# Side-chain swaps in a minibinder against a DUF3168 domain-containing protein

The target, a DUF3168 domain-containing protein or one domain of it: MLPLKVIQQLIKESDLFKQVYIGKLDNKKEKSLGIYHRKSSGTPIKALGGLEHTSYGISPLSLLIHWNKSFVETEDAAIKLFQFLQTKDKAFQIGDTVVRYLSLAVPEPQDVGTDDSGVYEFVIWIDVIYERK

The starting minibinder, 75 residues long: SERRAAQREAERLYRELRARGASDREILAAVDASPIARRYRDRMADLSGLPPRPMGRLLFGLMKRGQEPPFAALD

A model of the two together, with the target as the first chain:
């Protein structure tokens, strides 16, 4: 299973967010992002070239953007993150982990309105294709 | 599956209330109050790892656009 710290570090390199949380976004801090594992999609490893799957894995993730009380600023941040993730279509390494590429599982950031405090949020779903050690 | 039945109930509520002129906020509240329809949000939140409230808002937007969640094949 891909350690979420890998994606935390990647997203920190975008310089977009004040805080990047793993598995928990219950903080009222603005300009933050939460990283969550999705359950297995059931997408067969065969769809990615069959027998190669013994050498790498797929980690489906949810990214929850929790920005501020301005829709325009929040939308801009979501688009910037989406564009940053689009650049990760080639292999890269963070620590001991080699990521082959990211796949964006939605065509655009998903507007999910505000939380109870009026803070705007967006969701981006990604699949991370990584090499197993 | 229970998730598909819950999804159909949420979509039924959406269409019924929208036809009666309900606002987005009113429809979201009705879905959250329905024991059957609420299971759709709850199941998808469990699958996605997201908190239930943002998940419910995401599913509502997809219903408005006539789209399925990208993990509909998880059933």
């Amino acid at each position: 299973m891909l350690p979420l710290k890998v994606i935390q570090q990647l997203i920190k390199e975008s310089d977009l967010f004040k805080q990047v949380y793993i598995g928990k976004l219950d903080n009222k801090k603005e300009k933050s992002l939460g990283i969550y594992h999705r359950k297995s999609s059931g997408t067969p490893i065969k769809a990615l070239g069959g027998l190669e799957h013994t050498s790498y894995g797929i980690s489906p993730l949810s990214l929850l953007i929790h920005w501020n009380k301005s829709f325009v600023e929040t939308e801009d941040a979501a688009i910037k993150l989406f564009q940053f993730l689009q650049t990760k279509d080639k292999a890269f390494q963070i620590g001991d982990t080699v990521v082959r590429y990211l796949s964006l599982a939605v065509p655009e950031p998903q507007d999910v309105g505000t939380d109870d405090s009026g803070v705007y949020e967006f969701v981006i779903w990604i699949d991370v294709i990584y090499e197993r050690k | 599956s229970e998730r598909r039945a819950a999804q159909r109930e949420a979509e039924r509520l959406y269409r019924e209330l929208r036809a009666r002129g309900a606002s987005d906020r009113e429809i979201l509240a009705a879905v959250d109050a329905s024991p059957i329809a609420r299971r759709y949000r709850d199941r998808m939140a469990d699958l996605s790892g997201l908190p239930p409230r943002p998940m419910g808002r995401l599913l509502f937007g997809l219903m408005k656009r006539g789209q399925e969640p990208p993990f509909a094949a998880l059933d």

All structures here were computer models of target and binder together, and all binding outcomes were predicted from them rather than measured.

The site lay mostly on the target's strands, where Y36, L64, V112, V123 and W125 offered hydrophobic surface alongside polar S62 and Q110. Target R38 and K39 supplied positive charge, and D116 and E121 negative charge. The binder met this surface with helix 3, helix 4, the loop between them and its C-terminal tail.

## Helix 4 and the tail

Against the target, the L58->Y form was predicted to perform better than the starting design. In binder helix 4, the leucine had rested against target Q110, V112, V123 and W125. Tyrosine gave up V123, kept the others and added a hydrogen bond to Q110. A ring with a polar tip probably suited this border between greasy and polar surface. The variant became the current lead.

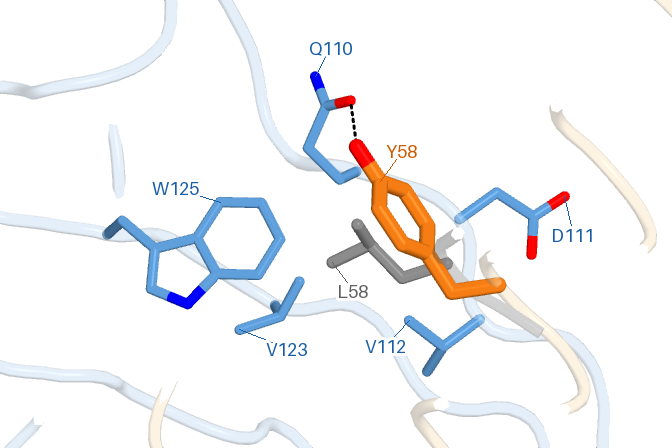
L58->Y, with the old side chain in gray, the new one in orange, and target Q110, D111, V112, V123 and W125 in blue. Only one of the repeated predictions is pictured each time, with dashes for its possible hydrogen bonds; the text follows the consensus of the predictions, so the two can differ.

Versus the current lead, F71->R bound better in the prediction and was carried forward. The tail phenylalanine had leaned on target W125, whereas arginine found no lasting partner. Its neighbor, binder A72, gained a backbone hydrogen bond to target R38 and contact with A105 and W125, so the benefit may have come from the tail resettling.

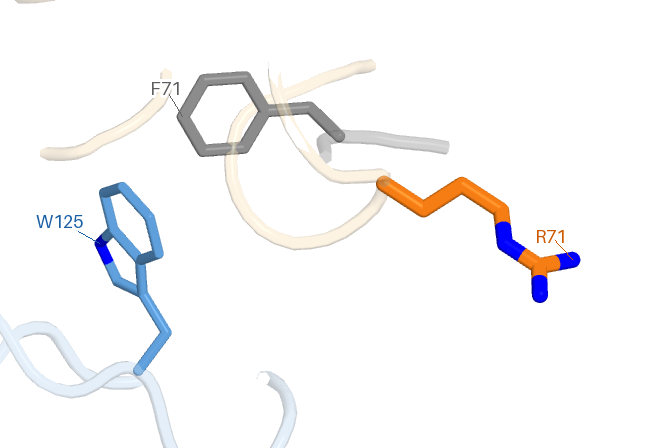
F71->R, shown with target W125.

My read on R53->E, from the model, was a probable gain in affinity. This helix 4 swap broke a salt bridge with target D116 and left two negative charges close together, which would ordinarily be a penalty. The contacts did not explain the gain, but E53 joined Y58 and R71 in the current lead.

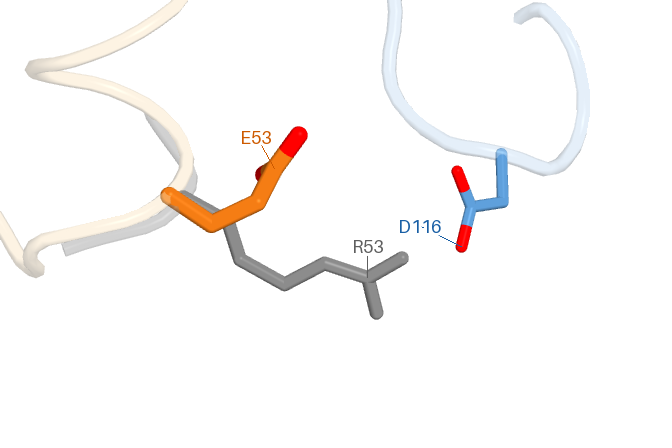
R53->E, shown with target D116.

## The target surface from Q110 to E121

The Y58->Q form performed far worse than the current lead in the prediction. Glutamine lay against target V112 but lost the tyrosine's hydrogen bond to Q110 and its packing against Q110 and W125. I inferred that a flexible polar side chain could not replace the broad ring. Y58 stayed.

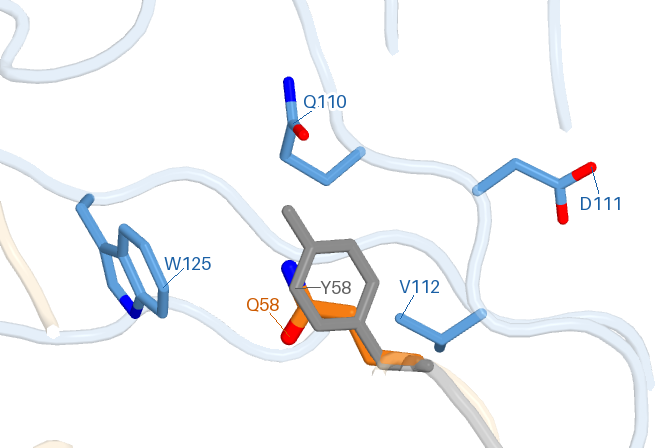
Y58->Q among target Q110, D111, V112 and W125.

Compared with the current lead, R57->K was predicted to bind about equally well. From helix 4, arginine had packed against target V112 and T114, hydrogen-bonded to their backbones and formed a salt bridge with E121. Lysine kept the T114 bond and paired with target D116 instead. Either positive side chain seemed able to serve this acidic patch, and the lead kept arginine.

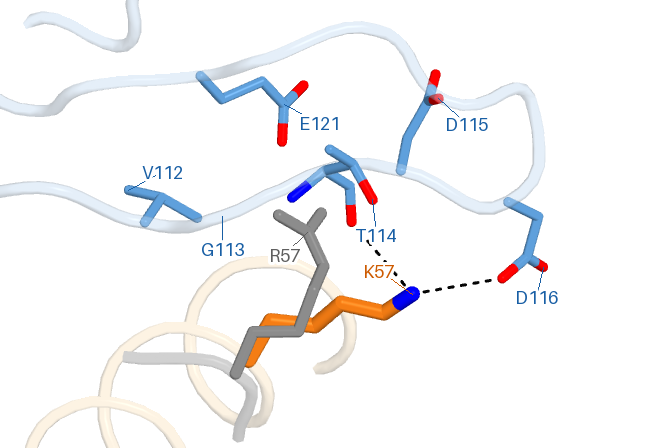
R57->K beside target V112 through D116 and E121.

## The connecting loop, the tail and the flanking helices

I read G49->R as a probable large loss in predicted affinity. The glycine, in the loop after binder helix 3, had only grazed target Y36, H37, R38 and S62. With arginine there, the binder could not be placed reliably, and the swap was dropped. Perhaps the side chain had no room, or the loop needed backbone angles that favor glycine.

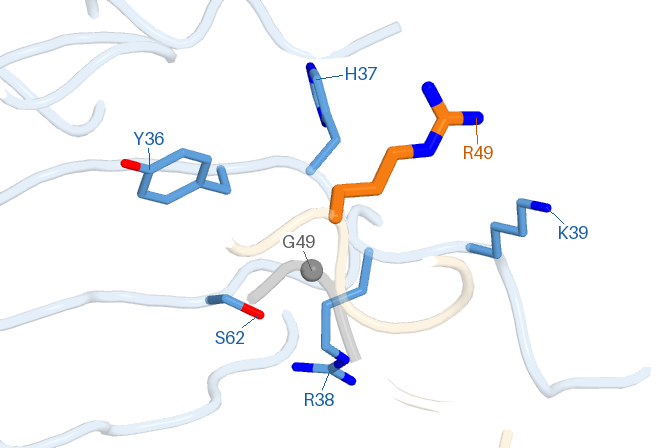
G49->R near target Y36, H37, R38, K39 and S62.

Against the target, the modeled L74->N form did worse than the current lead and was set aside. The tail leucine had merely brushed target S40, and asparagine held no stable contact. Elsewhere, binder P70 came off target V106 and W125, and binder Y58 lost its hydrogen bond to Q110. New contacts from binder G49, P51 and P54 apparently did not compensate. The leucine may have helped to position the tail.

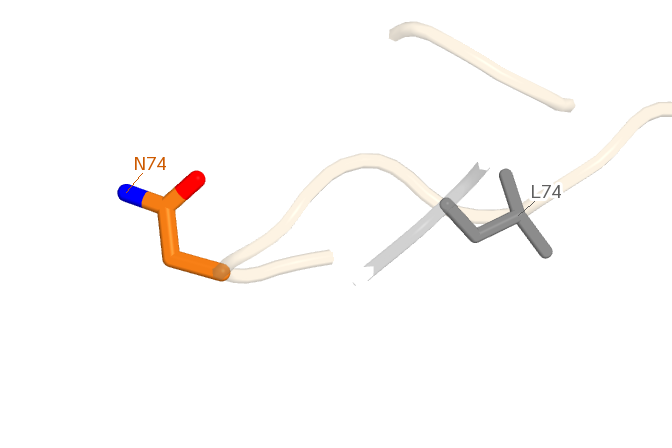
L74->N, with the old binder laid onto the new pose and no target residue near enough to draw.

Y58->R was predicted to bind far worse than the current lead and was discarded. In place of the tyrosine's contacts with target Q110 and W125, arginine hydrogen-bonded to the V112 and T114 backbones, lay against T114 and D115, and paired with E121. The binder sat differently, with R58 taking much the same partners that binder R57 had used. Those attractive polar contacts probably could not repay the loss of the ring and the earlier pose.

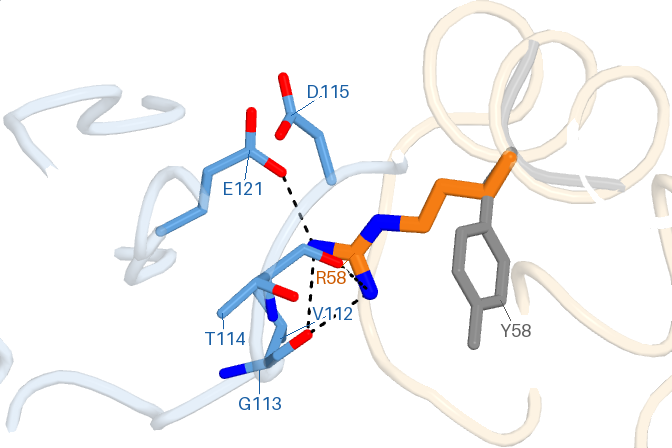
Y58->R with target V112 through D115 and E121, the old binder laid onto the new pose.

For S48->H, my reading of the model was probably no real difference in affinity. At the end of binder helix 3, both residues packed against target W125 and made a backbone hydrogen bond to it. Binder L47 and G49 gained contacts, while A72 and A73 lost some and Y58 lost its bond to target Q110. The changes may have canceled out, and serine was retained.

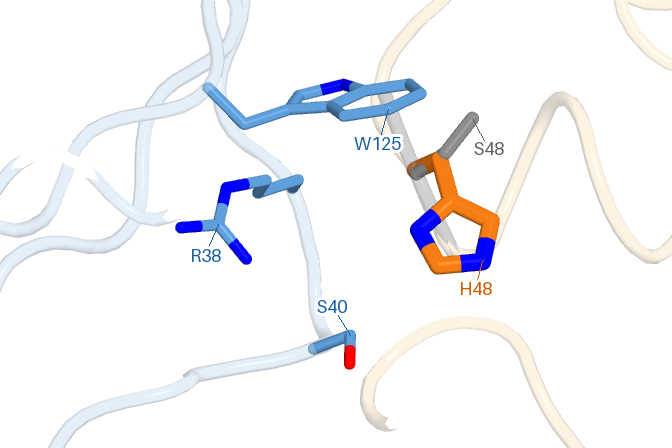
S48->H beside target R38, S40 and W125.

The G49->F form fared far worse than the current lead in the computation. The glycine's light touch on target Y36 through R38 and S62 gave way to a complex too uncertain to interpret. An aromatic ring did no more good than a positive charge, which pointed toward size or loop geometry, and glycine stayed.

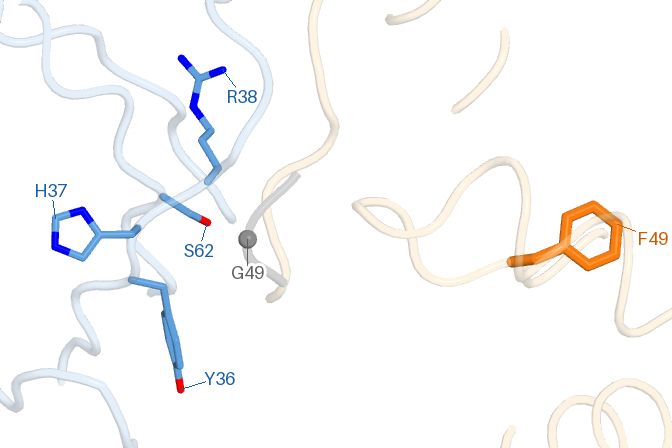
G49->F laid onto the earlier design's pose, with target Y36, H37, R38 and S62.

Relative to the current lead, L74->S was expected to bind worse and was not kept. Serine lost the glancing contact with target S40, and the wider changes matched those with asparagine, including the release of binder P70 from target V106 and W125. Seeing the same pattern with two polar residues strengthened my suspicion that the tail depended on a hydrophobic side chain here.

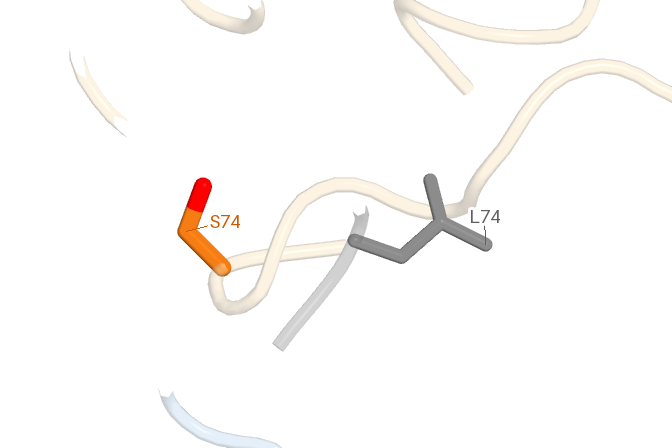
L74->S, with the old binder superposed on the new pose and no target residue within drawing distance.

My read on R57->E was a probable steep drop in computed affinity. Glutamate could not donate the arginine's hydrogen bonds to the target backbone at V112 and T114, and it would have brought negative charge toward D116 and E121. No dependable pose emerged, so repulsion remained an inference, though it fitted the tolerance for lysine. R57 was retained.

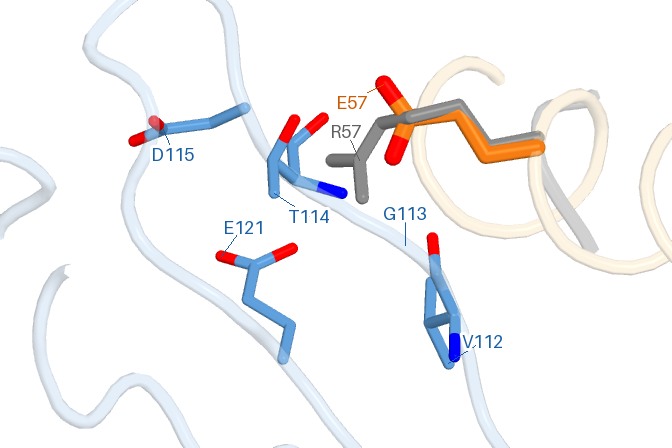
R57->E laid onto the earlier design's pose, with target V112 through D115 and E121.

Against the target, the S48->I form was predicted to perform worse than the current lead and was dropped. Isoleucine still touched target W125 but lacked the backbone hydrogen bond that serine and histidine had shared. Packing against target K39 also passed from binder D46 to L47. Since the bulky histidine had been tolerated, I suspected that branching close to the main chain had shifted the backbone.

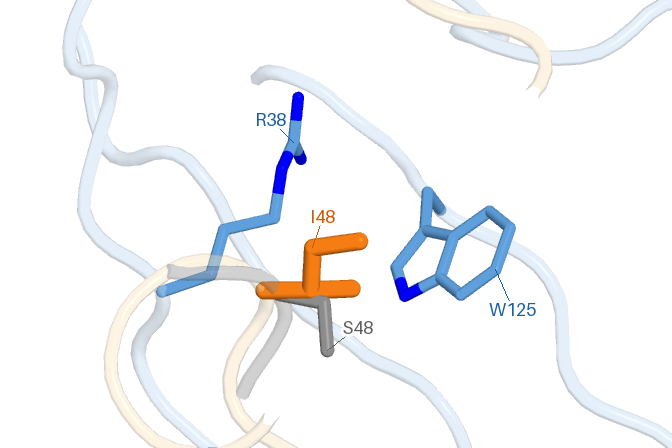
S48->I beside target R38 and W125.

Versus the current lead, G49->Q bound far worse in the prediction and was rejected. Where glycine had skimmed target Y36 through R38 and S62, glutamine left no trustworthy binding arrangement. Charged, aromatic and neutral polar replacements had now behaved alike, suggesting that the loop relied on glycine's smallness or flexibility.

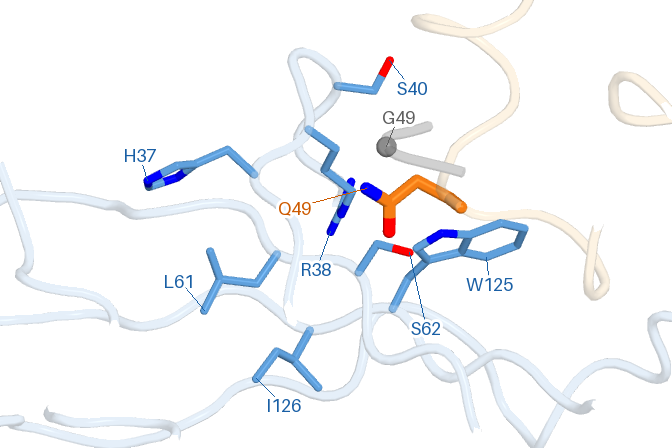
G49->Q laid onto the earlier design's pose, with target H37, R38, S40, L61, S62, W125 and I126.

## The tail and the patch around target L64

I took R71->Q as probably making no real difference to predicted affinity. Neither side chain held on to the target, and the current lead kept arginine. The earlier gain at this tail position therefore seemed to owe more to removing phenylalanine than to adding positive charge.

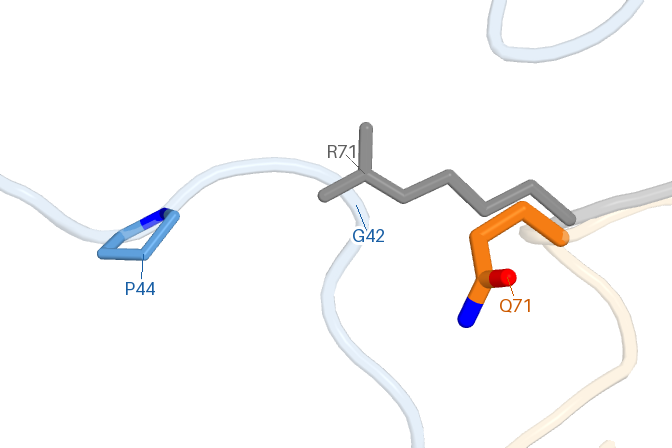
R71->Q, shown with target G42 and P44.

The P54->V form outperformed the current lead in the prediction and was adopted. In helix 4, proline had only just reached target L64, V112 and E121, whereas valine settled against L64 and V112. Binder Y58 also regained target V112, and binder D75 made a backbone hydrogen bond to target S41. Valine probably filled the hydrophobic patch better, although relief from proline's backbone constraint may have contributed.

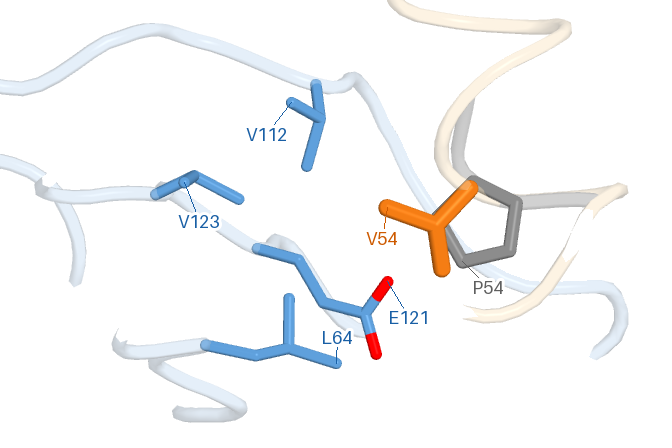
P54->V among target L64, V112, E121 and V123.

## The whole interface

The best design carried R53->E/P54->V/L58->Y/F71->R. It had a confidently modeled interface and was predicted to bind far better than the start.

Its sequence: SERRAAQREAERLYRELRARGASDREILAAVDASPIARRYRDRMADLSGLPPEVMGRYLFGLMKRGQEPPRAALD

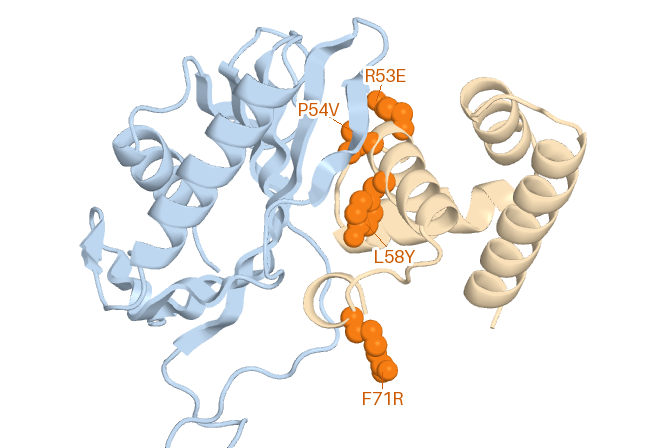
The final complex, with the target in pale blue, the binder in pale orange and the side chains that differ from the start as orange spheres.

On binder helix 4, the predictions favored valine at 54 against target L64 and V112, a positive hydrogen-bond donor at 57 facing the target's T114 backbone and nearby acids, and tyrosine at 58 across target Q110 and W125. They also preferred glutamate to arginine at binder 53, for no evident reason. Binder D46 and L47 held target K39, binder L50 and P51 covered target Y36, and binder P70 rested on target V106 and W125, though none of these positions was varied.

Positions with little contact mattered too. The models favored glycine at binder 49, leucine over small polar residues at 74, and arginine or glutamine over phenylalanine at 71. At binder 48, beside target W125, they accepted serine or histidine but disfavored isoleucine. They argued most strongly against adding a large side chain at binder 49, reversing the charge at 57, or trading the ring at 58 for a flexible polar or charged chain.